# Shaping a minibinder for an Imm1 family immunity protein

The binder covers a surface of strands and loops on its target, an Imm1 family immunity protein from Allokutzneria. Aromatic and aliphatic side chains lie there among arginines and other polar groups. The 89-residue minibinder meets them mainly with its third and fourth strands and its second helix.

Target sequence: MTSSTELILTAIIDNRFVYARTEDEKAEVVARVIDVEHPQWTSLLYLWDRPCRSMRAHDVEGNEFPRHQMRVYTSPKDGWGAINFADEEAAWETFNPDVPAEAPPSYFDPGHGTEFDRSATIPLELVRKAVTEFASTGKLPLCVNWQPARLI

Starting binder: MKEIIIKEKQVGKYVLYAELTKEGDEYEVFVEYGLYEDDTFYTPIIVYAKIKKEVYEKLEEIMKEIPKAESEEELYKIAMKLLLAIKER

Predicted complex (target, then binder):
């Protein structure tokens, strides 16, 4: 087997940059995204050949990000979440036409109360599957259903 | 030739930074809406995207609003306008 470039998972969790290189580290990051309450923040995820860095957060000369991004909202206490994913082609959000009328809102930005469409809300275990797939591929996960995003 | 337009504004602890780049027929945008807490900068909203010319022109107009913002609410509304426009890329 020819070796390939190891990709780095950058996650912004509770507004802190976290980097994972090994599969065990990536699994730990996914668990932190899914199983911890994030009442003020969605998590942002990138898979790239280098770490992502913000000019202001890292005091670097320019912003260093790829042209894709996964934004993950989770509510482990309620068992729901939602995902926004964007790449160079388009932006998508998760799609669940069967979301119960009583399901709580999913938030694109919980700190400001900006909501996803109701139909973007999926069971938390589907969020886990999608984020786990992304952490391996860096591409739109195929294990869940998608619709065009309302926000990027 | 590479042309770069940057607008940014801090209101209270919140910062909106937007950067448009034109190089030949290629157009890009970077948007960051973040905040300082205890001298650490946090960035809950980041977008980096390749965009069409018509989206570039729309974003340039929206970015003129950034220096005029006088409240966090105004700054956030501008950030959301940018994200909505970039969706059309």
């Amino acid at each position: 087997m020819t070796s390939s470039t190891e990709l780095i998972l950058t996650a912004i969790i509770d507004n802190r940059f976290v980097y994972a290189r090994t599969e065990d580290e990536k699994a730990e990051v996914v668990a932190r995204v899914i199983d911890v309450e994030h009442p003020q923040w969605t998590s942002l995820l990138y898979l790239w050949d280098r770490p992502c860095r913000s000019m202001r957060a890292h005091d670097v000369e320019g912003n260093e990000f790829p042209r894709h991004q996964m934004r993950v909202y989770t509510s482990p206490k309620d068992g729901w979440g939602a995902i926004n994913f964007a790449d160079e082609e388009a932006a998508w959000e998760t799609f669940n036409p069967d979301v119960p009328a009583e399901a709580p809102p999913s938030y694109f930005d919980p700190g400001h109360g900006t909501e996803f469409d109701r139909s973007a809300t999926i069971p938390l275990e589907l969020v886990r599957k999608a984020v786990t797939e992304f952490a391996s591929t860096g591409k739109l996960p195929l294990c869940v259903n998608w619709q065009p995003a309302r926000l990027i | 030739m590479k042309e770069i337009i940057i607008k940014e504004k801090q209101v209270g602890k919140y910062v909106l930074y937007a950067e448009l780049t034109k190089e030949g027929d290629e157009y890009e945008v970077f948007v960051e809406y973040g905040l300082y807490e205890d001298d650490t900068f946090y960035t809950p909203i980041i977008v980096y995207a390749k965009i069409k010319k018509e989206v570039y022109e729309k974003l340039e107009e929206i970015m003129k609003e950034i220096p005029k913002a006088e409240s966090e609410e105004e700054l956030y509304k501008i950030a959301m306008k940018l994200l909505l426009a970039i969706k059309e890329r």

All structures and outcomes here are computed predictions, untested by experiment. Each mutant is built on the running best, initially the starting binder. Residues belong to the binder unless marked as the target's.

## 1. E8Q, E32L and L83I

Strand residues E8 and E32 form, respectively, a salt bridge with target R56 and a hydrogen bond to target S54. L83, in helix 2, rests on target F108 and I152. These substitutions, when placed in the running best, shift predicted binding very unfavorably. No reliable bound arrangement emerges, so contacts cannot tell us which is responsible.

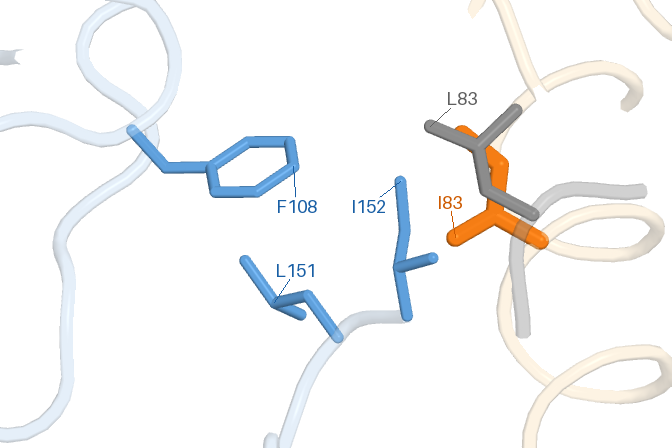
L83I near target F108, L151 and I152, with the old side chain gray, the new one orange and target residues blue. Throughout, dashed lines are the polar contacts of just the one model drawn; the text goes by what most predictions agree on, which may be fewer bonds.

## 2. E8M and K87Y

E8 pairs with target R56, while K87, in helix 2, lies against target A149 and R150. The predicted consequence of replacing both is weakened binding. M8 touches the arginine without pairing charges, Y87 moves to target A91, and V47, L83 and I86 all leave target I152. Losing either the salt bridge or the hydrophobic cluster could explain this.

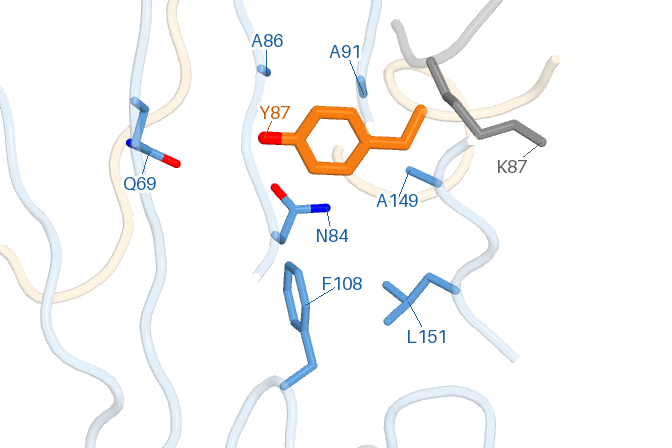
K87Y among target A91, F108, A149 and L151.

## 3. E8M, F30G and Y42W

Besides E8, which pairs with target R56, this mutant changes F30 in strand 3, covering target N63 and F65, and Y42 in strand 4, touching target N15. Against the running best, it likely loses on binding. W42 adds target R16, but the salt bridge goes and G30 makes no lasting contact. The losses plausibly outweigh the added packing.

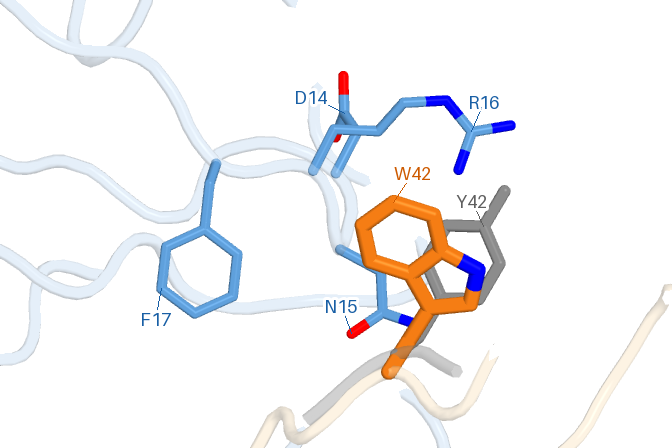
Y42W beside target N15 and R16.

## 4. P44A

P44, in strand 4, touches target N15 and W41, and its backbone hydrogen-bonds to target R71. Given P44A, the model expects improved binding, and this becomes the running best. A44 keeps only target W41, but Y36 gains a hydrogen bond to target R56 and Y42 reaches target R16. Proline restricts backbone geometry, so alanine may let the sheet settle more comfortably.

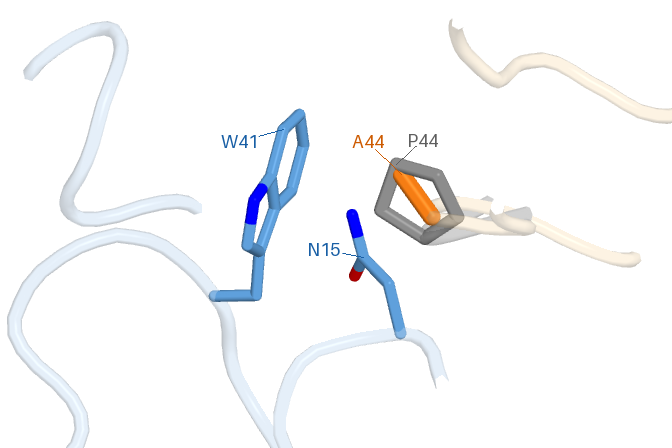
P44A beside target N15 and W41.

## 5. Y48R and L84M

Y48, in strand 4, lies on target F65 and R67, and L84, in helix 2, on target L151. Versus the running best, this mutant is probably the weaker binder in the model. M84 retains its partner. R48 hydrogen-bonds to the backbone of target N63 and F65 but brings positive charge near target R67, where repulsion may outweigh those bonds.

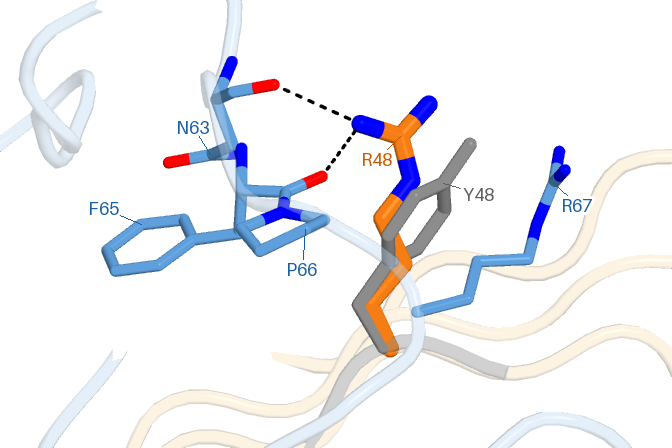
Y48R near target N63, F65 and R67.

## 6. A49M

A49, in strand 4, has no persistent partner on the target. A49M, when placed in the running best, shifts predicted binding unfavorably. Yet methionine reaches target R67, A86 and I152, while Y14 and Y33 gain target W41. These added contacts do not explain the loss.

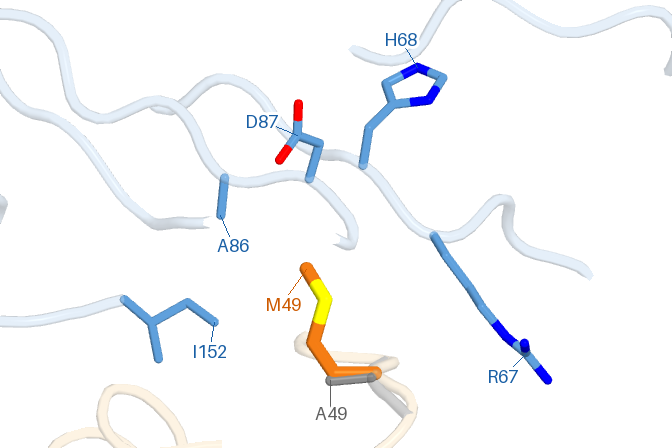
A49M among target R67, A86 and I152.

## 7. F30A, E32K and K87R

F30 covers target N63 and F65, E32 hydrogen-bonds to target S54, and K87 runs along target A149 to L151. The expected consequence of these substitutions is greatly weakened binding. The model cannot place the binder with confidence. Removing a ring and reversing a charge on one strand could both be costly, but neither is isolated.

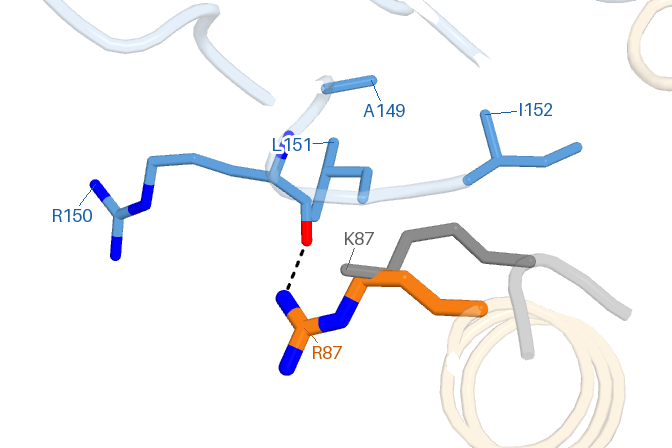
K87R beside target A149, R150, L151 and I152.

## 8. L35E and T43G

L35, in strand 3, touches target W41. T43, in strand 4, touches target F17 and shares a backbone hydrogen bond with target N15. Against the running best, this mutant likely ties on predicted binding and is not kept. E35 stays on the tryptophan and hydrogen-bonds to target N15 and Q40, whereas G43 only grazes the surface. Gains and losses may cancel.

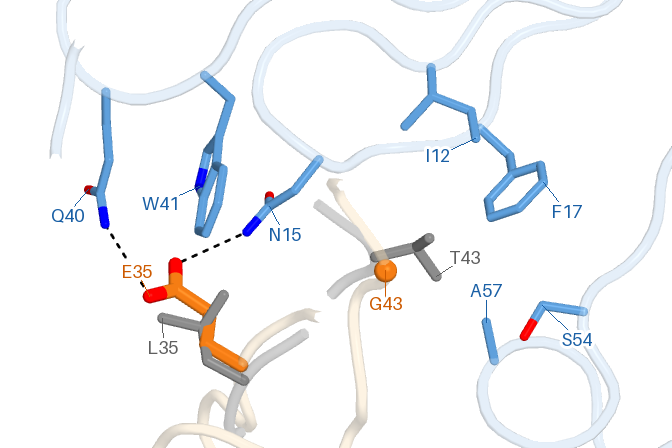
T43G and L35E near target N15, F17, Q40 and W41.

## 9. F41M, V47L and Y76H

In strand 4, F41 meets target R56 and A57, and V47 meets target I152. Y76, in helix 2, hydrogen-bonds to target D109 and T114 and leans on target H112. Given these substitutions, the model expects sharply diminished binding. M41 and L47 keep their partners, but H76 misses target T114, and L83 leaves target F108. Histidine's shorter reach is one suspect.

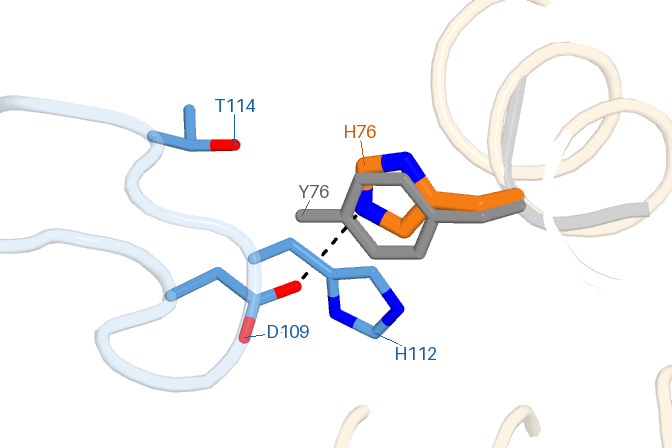
Y76H beside target D109, H112 and T114.

## 10. V15D, Y42W and Y76N

V15, in strand 2, touches target R56, Y42 engages target N15 and R16, and Y76 bridges target D109 and T114. Versus the running best, this mutant is predicted to be much the weaker binder. D15 gains a salt bridge and W42 keeps its neighbors, but N76 contacts only target H112. Suspicion again falls on shortening Y76, without proof.

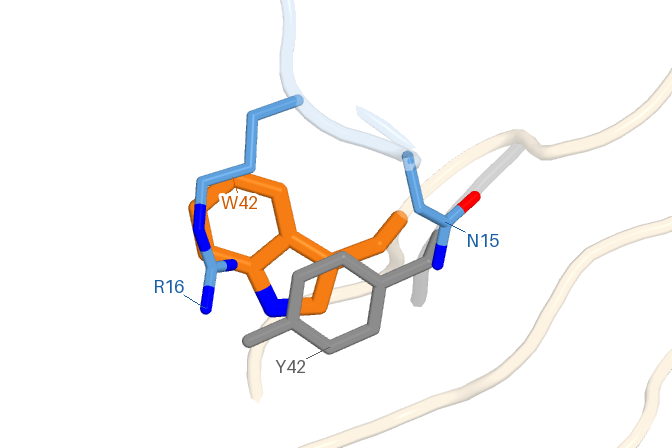
Y42W against target N15 and R16.

## 11. I46P, A49M and K50R

Along strand 4, I46 sits on target L44 and F65, A49 lacks a steady partner, and K50 lies against target R67. These substitutions, when placed in the running best, shift predicted binding favorably, and all are carried forward.

P46 adds target I12, M49 fits among target R67, H68, A86 and I152, and R50 forms a salt bridge with target E88. Since A49M alone loses, the gain presumably requires I46P, K50R or both, perhaps by helping to seat the methionine.

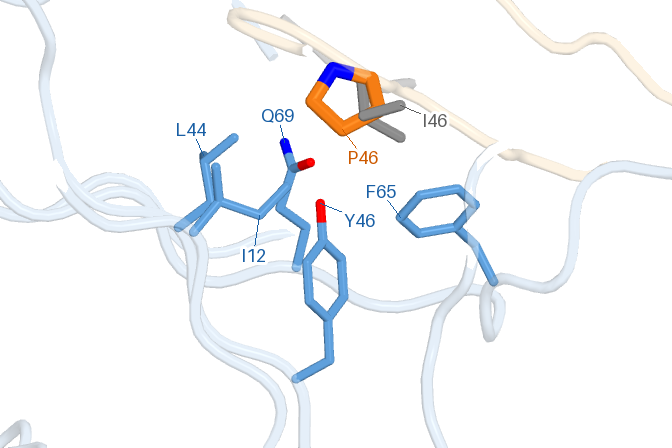
I46P among target I12, L44, F65 and Q69.

## 12. K58A

K58, in helix 1, makes no lasting target contact. The predicted consequence of K58A is preserved binding, and the running best stands. Alanine makes no contact either, consistent with a position outside the interface.

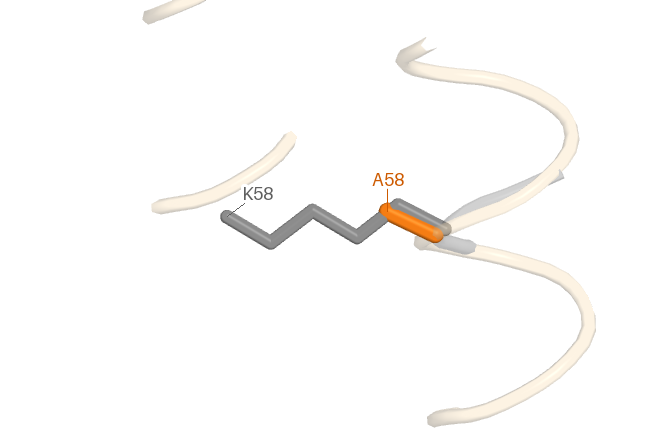
K58A, with no target residue close enough to draw.

## 13. F30R

The F30 ring rests on target N63 and F65. Against the running best, F30R likely loses heavily on predicted binding. R30 merely brushes target N63, and Y48 also loses target F65. Together with the glycine and alanine mutants, this suggests that the site needs an aromatic face, which neither a small residue nor a flexible charged one supplies.

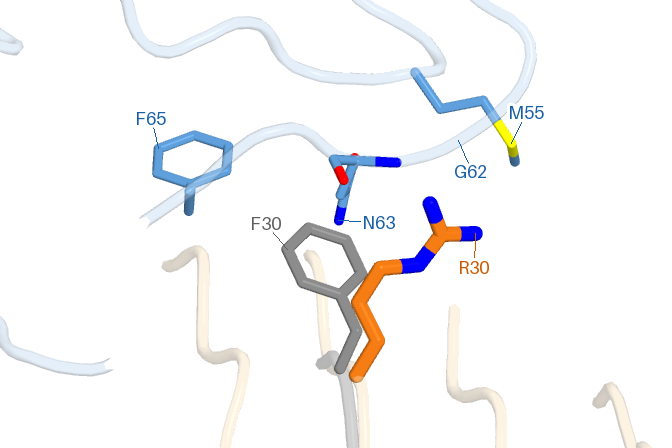
F30R near target N63 and F65.

## 14. V15E and E28R

V15 now only skims target R56, and E28, in strand 3, forms a salt bridge with target R67. Given these substitutions, the model expects diminished binding. E15 pairs with target R56 and E26 takes up target R67, but R28 sits near that same positive charge. Turning attraction into repulsion may cost more than the new pairs return.

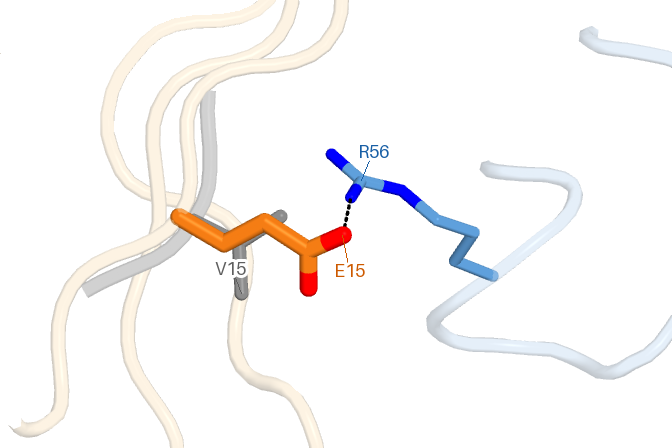
V15E beside target R56.

## 15. R89Q

The terminal R89 hydrogen-bonds to the backbone of target D87 and A90. Versus the running best, R89Q is probably a far weaker binder in the model. Glutamine finds no stable partner, and T43 loses its backbone bond to target N15. Arginine's length and positive charge plausibly suit the carbonyls of this acidic target loop.

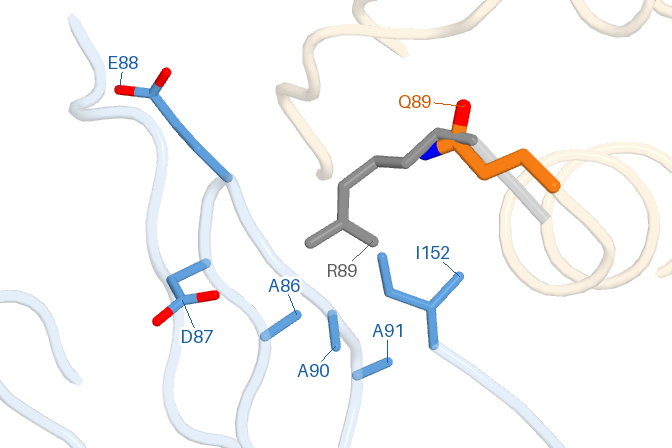
R89Q near target D87, E88 and A90.

## 16. A44P

A44 touches target W41, and this substitution restores the original proline. A44P, when placed in the running best, shifts predicted binding very unfavorably. The backbone bond to target R71 returns, but Y14 and Y33 leave target W41, and Y36 releases target R56. As mutant 4 suggests, proline here may hold neighboring strands in a poorer position.

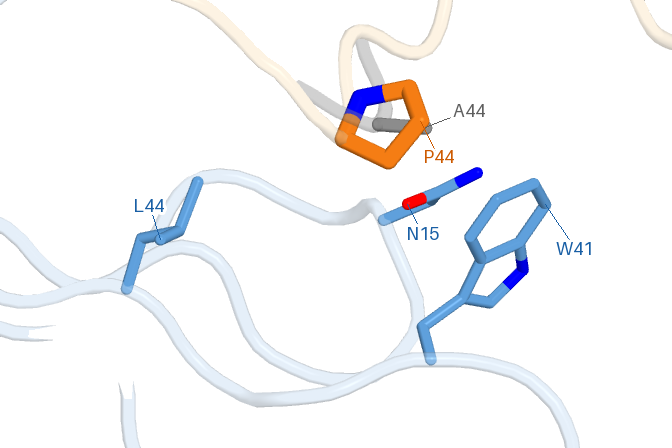
A44P near target N15, W41 and L44.

## 17. K58A and A79L

Neither K58 in helix 1 nor A79 in helix 2 steadily touches the target. The predicted consequence of this pair is strengthened binding, and both join the running best. Neither new residue engages the target, so contacts do not explain the gain. Because K58A alone ties, A79L is the likely contributor, perhaps through packing within the binder.

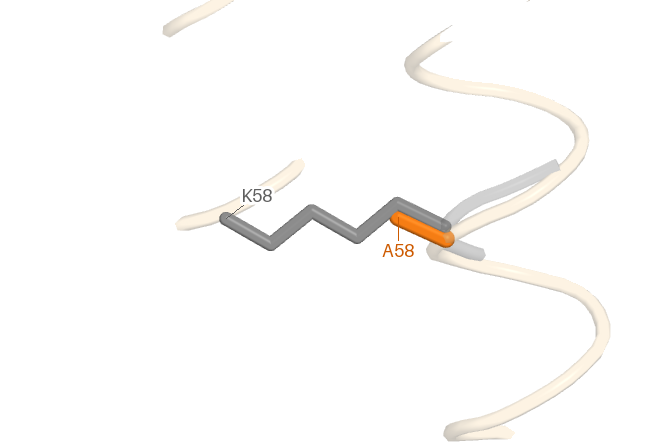
K58A, with no target residue within drawing distance.

## 18. Y76Q and K87Y

Y76 engages target D109, H112 and T114, while K87 lies along target R150 to I152. Against the running best, this mutant likely loses on predicted binding. Q76 retains only target H112. Y87 hydrogen-bonds to target Q69 and finds new packing, but M49 and I86 leave target I152. Both patterns echo earlier losses, so either substitution could be responsible.

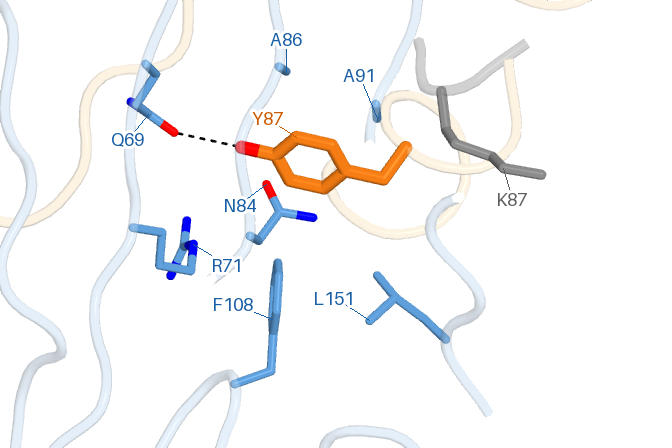
K87Y among target Q69, A86, A91, F108 and L151.

## What this target wants from a binder

The overall best is mutant 17, carrying P44A, I46P, A49M, K50R, K58A and A79L. It is predicted to bind far better than the start.

Final binder: MKEIIIKEKQVGKYVLYAELTKEGDEYEVFVEYGLYEDDTFYTAIPVYMRIKKEVYEALEEIMKEIPKAESEEELYKILMKLLLAIKER

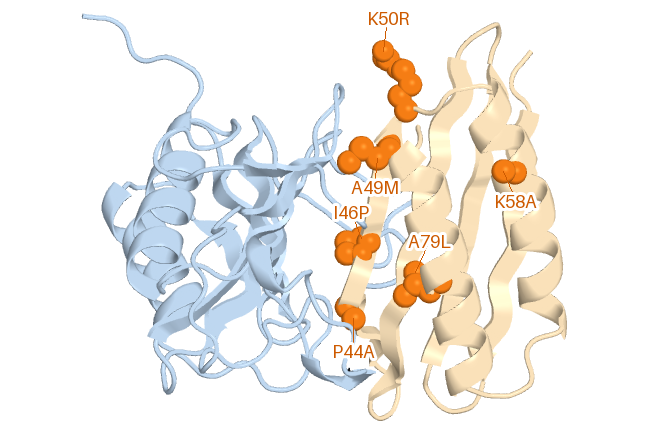
The final complex, with the target pale blue, the binder pale orange and side chains that differ from the start as orange spheres.

The predictions most directly favor an aromatic ring at binder position 30 against target F65, alanine over proline at 44 beside target W41, and arginine at 89 to reach the target's loop backbone. They also favor P46, M49 and R50 as a set, and probably leucine at 79 behind the interface.

Less directly, combined mutants support tyrosine at 76 to span target D109 and T114, acidic residues at 8 and 28 facing target R56 and R67, and hydrophobic side chains around target I152, with lysine retained at 87.

The predictions argue against introducing positive charge at 28 or 48, shortening 76, or accepting new contacts at the expense of the packing on target F65 and I152.